Fitting a nanobody to an HPt domain

A helical protein surface that mixes hydrophobic and charged side chains poses a double problem: a binder must cover the greasy groups without stranding the polar ones away from water. Here that surface belongs to an HPt domain-containing protein from Flammeovirga, and the binder is a nanobody. Nothing is assayed; every structure and every effect on binding is a model's prediction.

Target sequence: MLTDVDFDGLYDIADGDEEFLFSILLVIEKNLKEYPSEMTALLNNNAILEFGKKAHKLKSSTAYLGHQELEELLIFMEDALNHEKTELEEKLKQLTMLSEAVLVNIHKKIEELS

Starting nanobody: EVQLVESGGGLVQPGGSLTLSCAASGFTDSIVYMAWYRQAPGKKRELVAGISVYGYTRYMDSVKGRFTISRDNAKNSVYLQMNSLRAEDTAVYYCATISPAVTISSRDESYLWGQGTLVTVSS

The two are predicted to dock like this:
Amino acid sequence: MLTDVDFDGLYDIADGDEEFLFSILLVIEKNLKEYPSEMTALLNNNAILEFGKKAHKLKSSTAYLGHQELEELLIFMEDALNHEKTELEEKLKQLTMLSEAVLVNIHKKIEELS
Amino acid sequence: EVQLVESGGGLVQPGGSLTLSCAASGFTDSIVYMAWYRQAPGKKRELVAGISVYGYTRYMDSVKGRFTISRDNAKNSVYLQMNSLRAEDTAVYYCATISPAVTISSRDESYLWGQGTLVTVSS
């Protein structure tokens, strides 16, 4: 799946500070790599409040990527207490696929700045 | 809660060497990125070198070939080997890391900073 990652928002925040941009991208990379599996474990253990908190954190770190589908998933999952577990499981599968696709673009940008 | 503690600064002659250390404590997650910044009197704080948990490095142009950054993930520590020191390397050196949980707004607000360690290069 091609993703519509738009780095303009991150470049605007960094305001020409490539070191800061580099550090932001590293946080995004780590969170996209780790949070989907961490959220899966939380859901399996019925830790729904912590699941929602993880979704919120991931949304915050990815907010400036301009990726509407990812943002909509994370908004839904952040509100986990108001959704059925089976709905959250379905969204989590979508999140895992989107995260893998977005990571390709993030990793490429990190390498360009290294 | 979270602390960054620098050490290793001092007085050294031009052409000499120093190793700076930064120990991080109180973190519950892996530290994604650690960097050394420096600030000379009357100047802006500037990046010297940075290193990620995955080994990506960045260096300012004036220190390339003279400074080497490394990290020990088991100790949550970062080291800056400074060789061929020059008078213009005189500064307070700060260890920094980006907070993984903060809403991103600016470098100084997004980073956690150590107290600094003074390096003086003088003949």
């Amino acid at each position: 799946m091609l993703t519509d990652v738009d780095f303009d928002g991150l470049y605007d925040i960094a305001d020409g500070d490539e070191e800061f941009l580099f550090s932001i991208l590293l946080v995004i990379e780590k969170n996209l790599k780790e949070y989907p599996s961490e959220m899966t474990a939380l859901l399996n253990n019925n830790a729904i409040l912590e699941f929602g908190k993880k979704a919120h954190k991931l949304k915050s770190s990815t907010a400036y990527l301009g990726h509407q589908e990812l943002e909509e998933l994370l908004i839904f999952m952040e509100d986990a207490l108001n959704h059925e577990k089976t709905e959250l499981e379905e969204k989590l599968k979508q999140l895992t696929m989107l995260s893998e696709a977005v990571l390709v673009n993030i990793h490429k940008k990190i390498e360009e700045l290294s | 809660e979270v602390q960054l503690v620098e050490s290793g600064g001092g007085l050294v002659q031009p052409g000499g060497s120093l190793t700076l250390s930064c120990a991080a404590s109180g973190f519950t997650d892996s530290i994604v990125y650690m960097a050394w910044y420096r600030q000379a009197p009357g100047k802006k704080r500037e990046l010297v070198a940075g290193i990620s948990v995955y080994g990506y490095t960045r260096y300012m142009d004036s220190v390339k070939g003279r400074f080497t950054i490394s990290r020990d993930n088991a100790k949550n520590s970062v080291y800056l080997q400074m060789n061929s020191l020059r008078a213009e390397d005189t500064a307070v050196y700060y260890c920094a890391t980006i907070s993984p949980a903060v809403t991103i707004s600016s470098r100084d607000e997004s980073y956690l900073w150590g107290q600094g360690t003074l390096v003086t290069v003088s003949s």

Each trial mutates the parent, meaning the best nanobody so far, and is compared with it. Residues belong to the nanobody unless marked as the target's.

1. Y111->R replaces a CDR3 tyrosine that lies against target F20 and hydrogen-bonds to target S23. The predicted result is roughly neutral, and the parent stays. Arginine only grazes the target, and R107 trades its salt bridge with target D17 for a backbone hydrogen bond to target A14. The contacts do not explain why these losses cost so little.

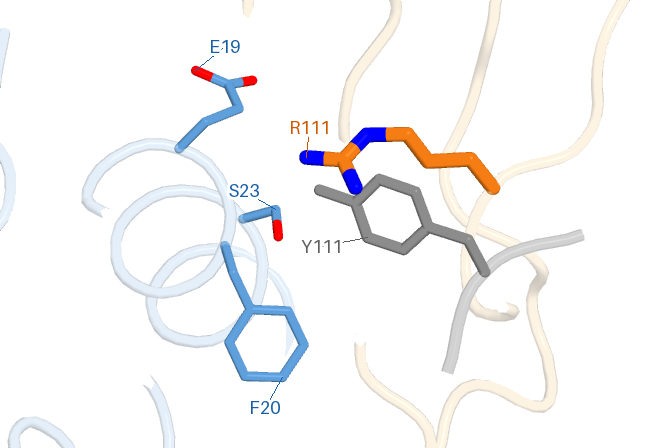
Y111->R, with the old side chain gray, the new one orange, and target E19, F20 and S23 blue. Throughout, dashed lines are the polar contacts of just the one model drawn; a bond that most other predictions lack is treated as absent in the text.

2. Y33->L and R58->K alter two partners of target E19, which hydrogen-bonds to the CDR1 tyrosine and forms a salt bridge with the CDR2 arginine. Predicted recognition of the target is poorer. The variant cannot be placed reliably on the target, and this trial cannot apportion the blame.

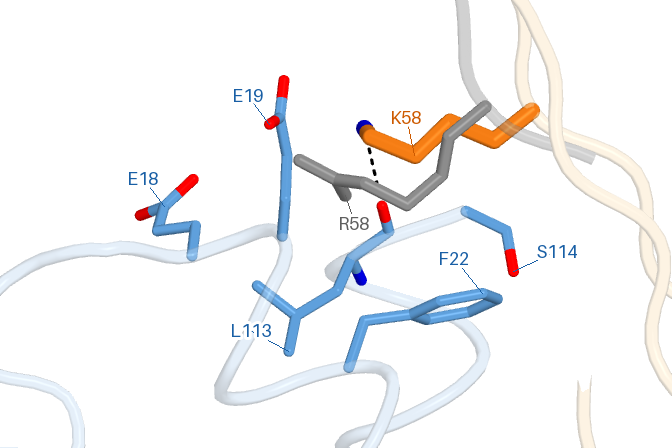
R58->K with target E19, F22 and L113.

3. S30->G removes a CDR1 side chain that brushes target K30, while I98->L reshapes a CDR3 contact with target S23 and V27. Computed affinity about matches that of the parent, which is retained. Leucine also reaches target F20 and I24, but Y56 loses contacts with target F22 and H107, so gains and losses may cancel.

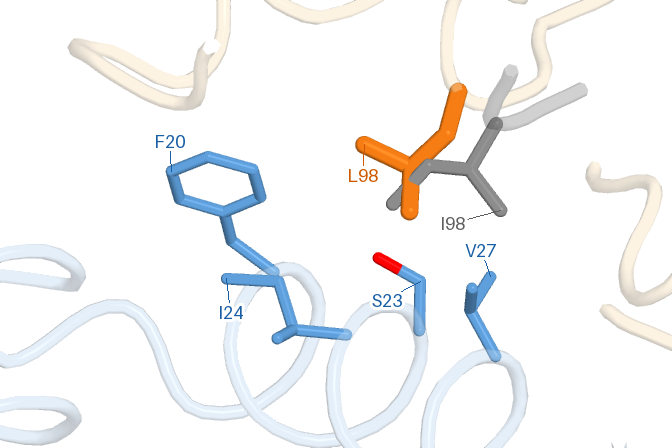
I98->L with target F20, S23, I24 and V27.

4. Y33->L alone removes the ring that rests on target E19, F22, S23 and L26. It leaves the modelled hold on the target looser. No dependable binding geometry emerges, but leucine probably cannot replace the tyrosine's broad face and hydroxyl.

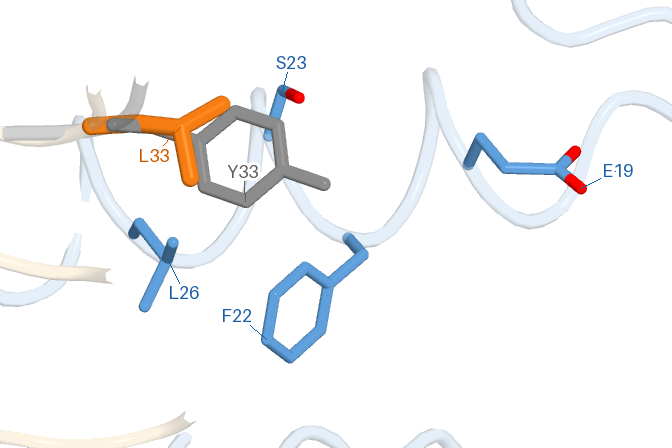
Y33->L with target E19, F22, S23 and L26.

5. T57->I and R58->V in CDR2 accompany S106->F in CDR3. T57 and S106 skim target S114 and F20, respectively, whereas R58 engages target E19, F22 and the L113 backbone. The variant is expected to bind more loosely. Its placement is uncertain; losing arginine's charge and reach is a plausible cause, though not an isolated one.

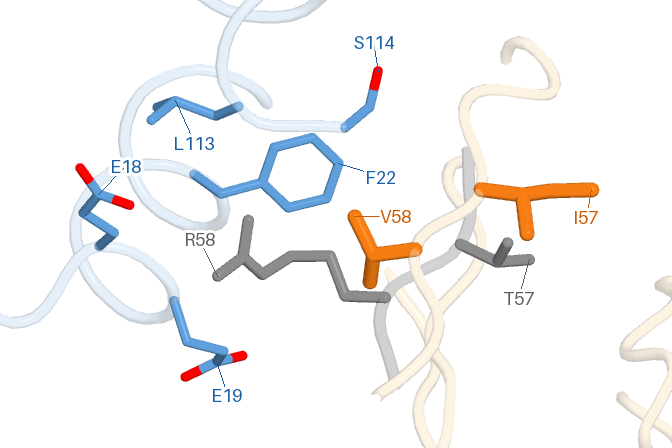
R58->V and T57->I with target E19, F22, L113 and S114.

6. S52->L enlarges a small CDR2 residue that sits against target L26. Predicted affinity goes down. There is no trustworthy complex to inspect, but leucine may be too bulky for this space, despite its hydrophobic neighbour.

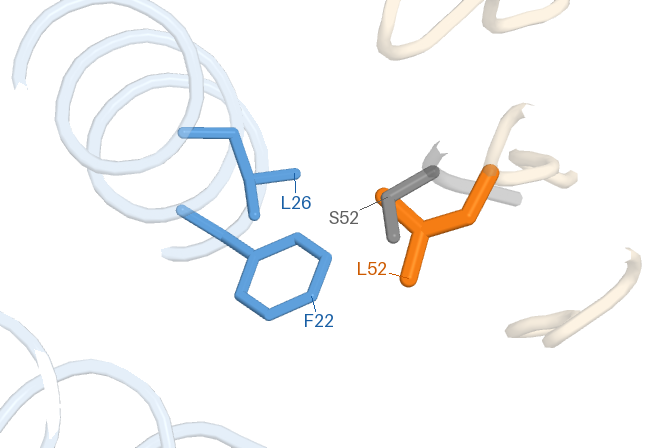
S52->L with target F22 and L26.

7. Y56->I replaces a CDR2 ring that contacts target F22, L26 and I110 and hydrogen-bonds to target H107. Alongside it, P100->S replaces a CDR3 proline in faint contact with target V27 and N31. The prediction is a large improvement, and this variant becomes the parent. I56 makes little contact, but the S100 backbone hydrogen-bonds to target N31, and I104 reaches target S61. Removing proline frees a backbone NH and may let the loop settle, although this trial does not separate the two mutations.

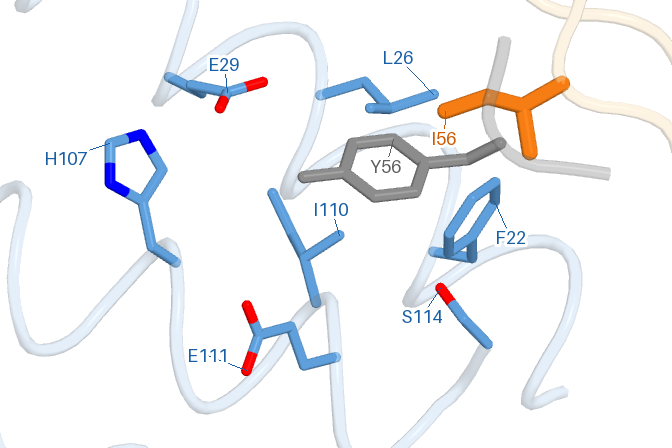
Y56->I with target F22, L26, H107 and I110.

8. S30->G, now alone, removes a serine that in this parent rests against target K30. Predicted recognition is better, and the mutation is carried forward. Glycine scarcely meets the lysine, while Y54 gains contact with target L26 and a hydrogen bond to target E29. D29 loses its salt bridge with target K57. Glycine's flexibility may allow the neighbouring loops to reseat.

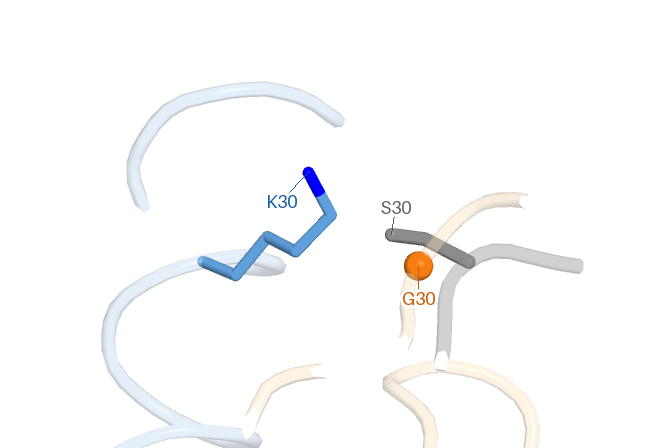
S30->G with target K30.

9. R58->K, I104->F and R107->P come together. R58 meets target E19, F22 and L113; I104 nestles among target I24, I28, S61 and Y64; R107 pairs with target D17 and covers target F20. Computed affinity decreases. F104 adds target V27, but K58 loses target E19 and proline cannot form the salt bridge. The lost charge pairing may outweigh the extra hydrophobic contact.

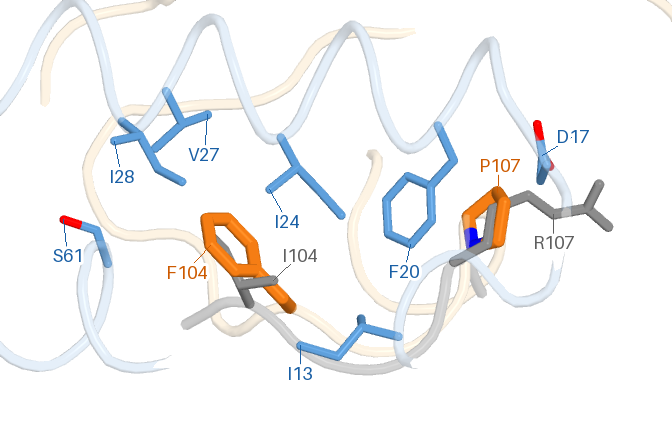
I104->F and R107->P with target D17, F20, I24, V27, I28 and S61.

10. I98->L, T103->R and R107->K all fall in CDR3. I98 touches target S23 and V27, T103 has no lasting partner, and R107 engages target D17 and F20. The predicted hold is looser. L98 and K107 keep the main contacts and R103 finds none, while Y54 parts from target L26 and E29. No single cause is evident.

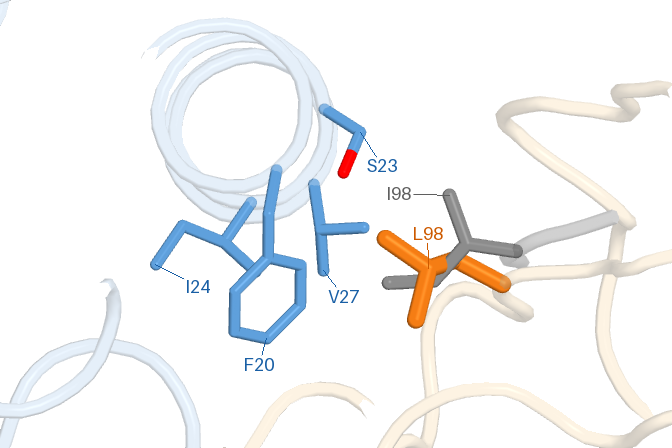
I98->L with target F20, S23, I24 and V27.

11. S99->V, S100->F and V102->M add bulk to CDR3. S99 grazes target V27, V102 leans on it, and S100 contacts target K30 and N31. The variant is expected to bind far more loosely. The nanobody shifts, bringing F100 onto target F20, S23, I24 and V27, and M102 onto target H56. The new hydrophobic contacts seem to come at the expense of the overall fit.

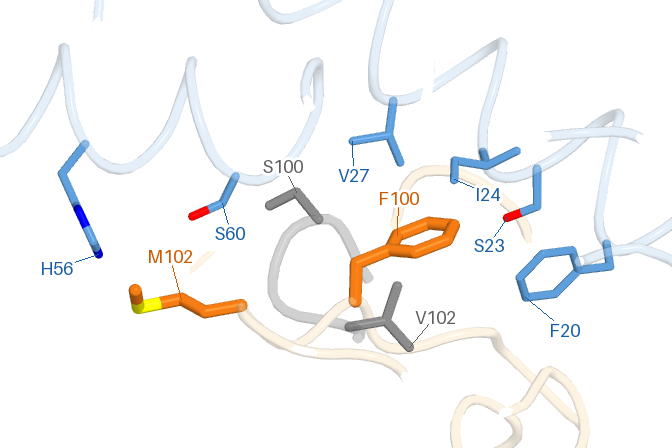
S100->F and V102->M with target F20, I24, V27 and H56, the parent overlaid on the new pose.

12. I98->L alone moves a methyl branch in the side chain facing target S23 and V27. Predicted affinity drops. Leucine adds target I24, while Y54 again leaves target L26 and E29. The branching may influence how the surrounding loops sit, so extra local contact need not help.

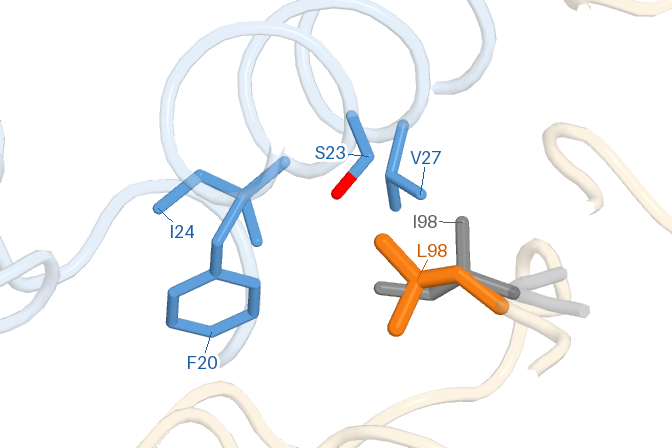
I98->L with target F20, S23, I24 and V27.

13. I56->Y restores tyrosine where isoleucine lightly meets target F22 and S114. The computed result is a setback. The ring does not recover its earlier partners, and Y54 loses the same two contacts. In this parent, tyrosine apparently adds bulk for no return.

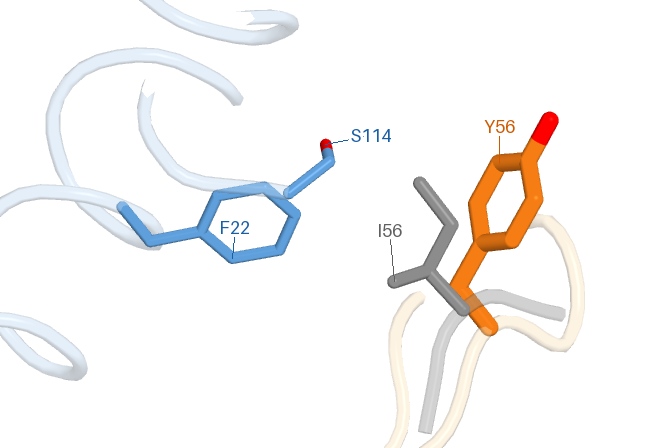
I56->Y with target F22 and S114.

14. S105->T adds a methyl group to a CDR3 serine at the fringe of target I13 and F20. Modelled recognition is poorer. The contacts are unchanged and offer no explanation.

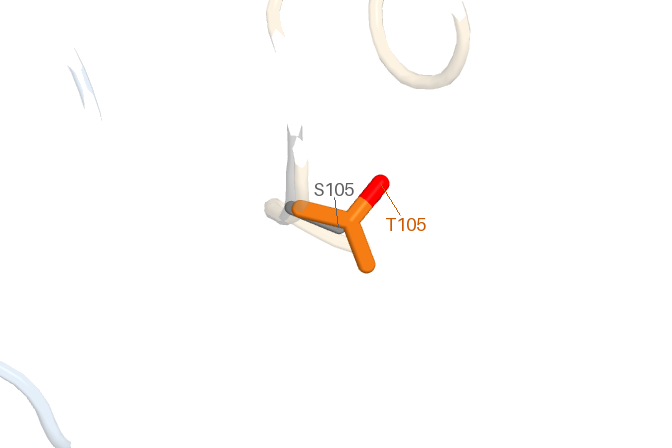
S105->T, with no target residue near enough to draw.

15. I56->Y and I98->L are combined with V102->T. I56 brushes target F22 and S114, I98 covers target S23 and V27, and V102 also meets target V27. Predicted affinity increases, and all three mutations pass into the parent. L98 adds target I24, while Y56 and T102 have no steady partners. D29 regains its bridge to target K57 and the S100 backbone bonds to target Y35, although Y54 loses target L26 and E29. Since the first two mutations each fare worse alone, T102 or the combination probably reseats the loops.

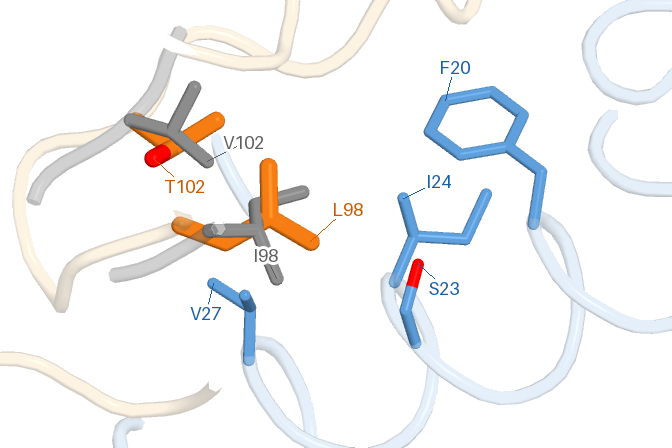
I98->L and V102->T with target F20, S23, I24 and V27.

16. S99->R puts a long, charged side chain where serine just reaches target V27. It leaves the predicted hold far looser. Arginine finds no stable partner, L98 loses target I24 and V27, and Y33 loses target S23. As trial 11 also suggests, position 99 may need to be small for CDR3 to lie flush.

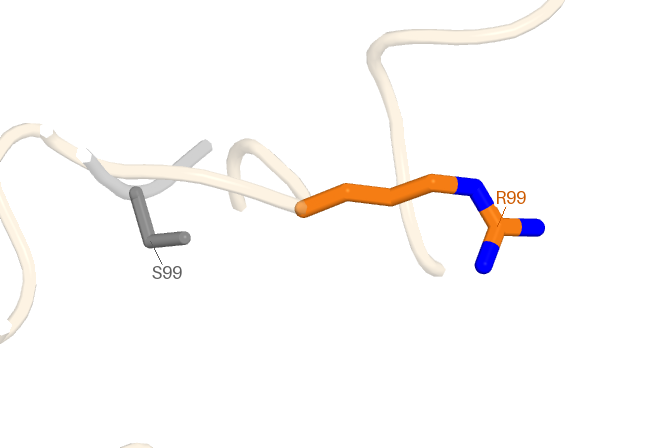
S99->R, with the parent overlaid on the new pose and no target residue near enough to draw.

17. D29->E, Y33->N and R107->W alter three anchors. D29 forms salt bridges with target K54 and K57, Y33 covers target S23 and L26, and R107 engages target D17 and F20. The variant is expected to bind far more loosely. Its position on the target is unresolved, but losing both the ring at 33 and the charge at 107 could account for the result.

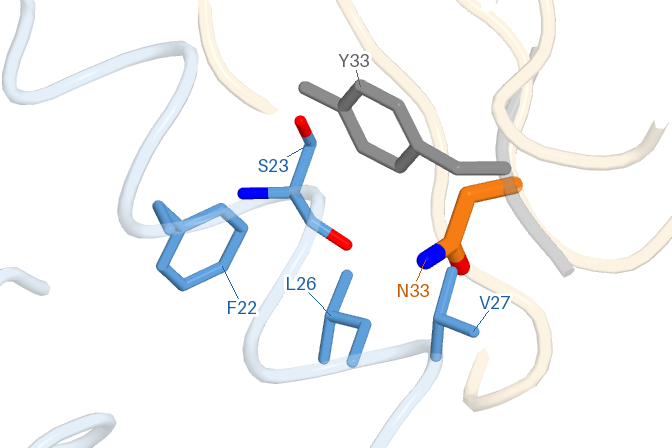
Y33->N with target F22, S23, L26 and V27, the variant overlaid on the parent's pose.

The best design overall comes from trial 15 and is predicted, with a confidently modelled interface, to bind far better than the start. It carries S30->G, I98->L, P100->S and V102->T, position 56 having returned to tyrosine.

Final nanobody: EVQLVESGGGLVQPGGSLTLSCAASGFTDGIVYMAWYRQAPGKKRELVAGISVYGYTRYMDSVKGRFTISRDNAKNSVYLQMNSLRAEDTAVYYCATLSSATTISSRDESYLWGQGTLVTVSS

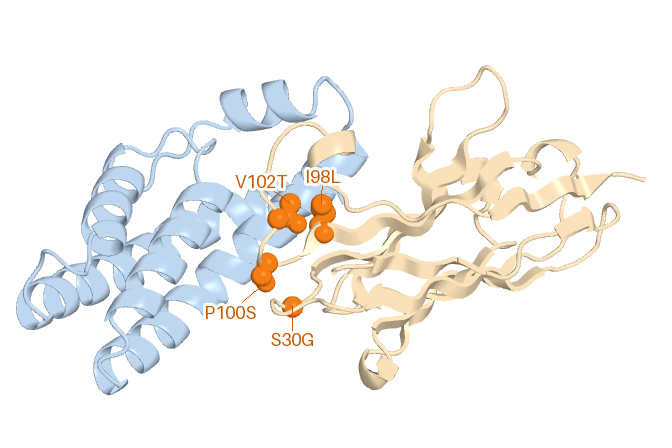
The final complex, with the target pale blue, the nanobody pale orange, and side chains that differ from the start as orange spheres.

For this target, the predictions favor a hydrophobic centre ringed by polar anchors. V32, an aromatic Y33, and aliphatic residues at 98 and 104 cover target S23, I24, L26, V27 and I28, while R107, S110 and Y111 surround target F20. At the rim, acidic D29 pairs with target K54 and K57, R58 with target E19, and R107 with target D17. Serine at 100 supplies hydrogen bonds to target N31 and Y35.

The predictions also favor glycine at 30 and serine at 52, 99 and 105. They argue against enlarging those serines or removing the ring at 33 and, less directly, against replacing either anchoring arginine. Positions 56, 98 and 102 are best judged together, since mutations predicted to weaken binding singly can belong to a combination predicted to strengthen it.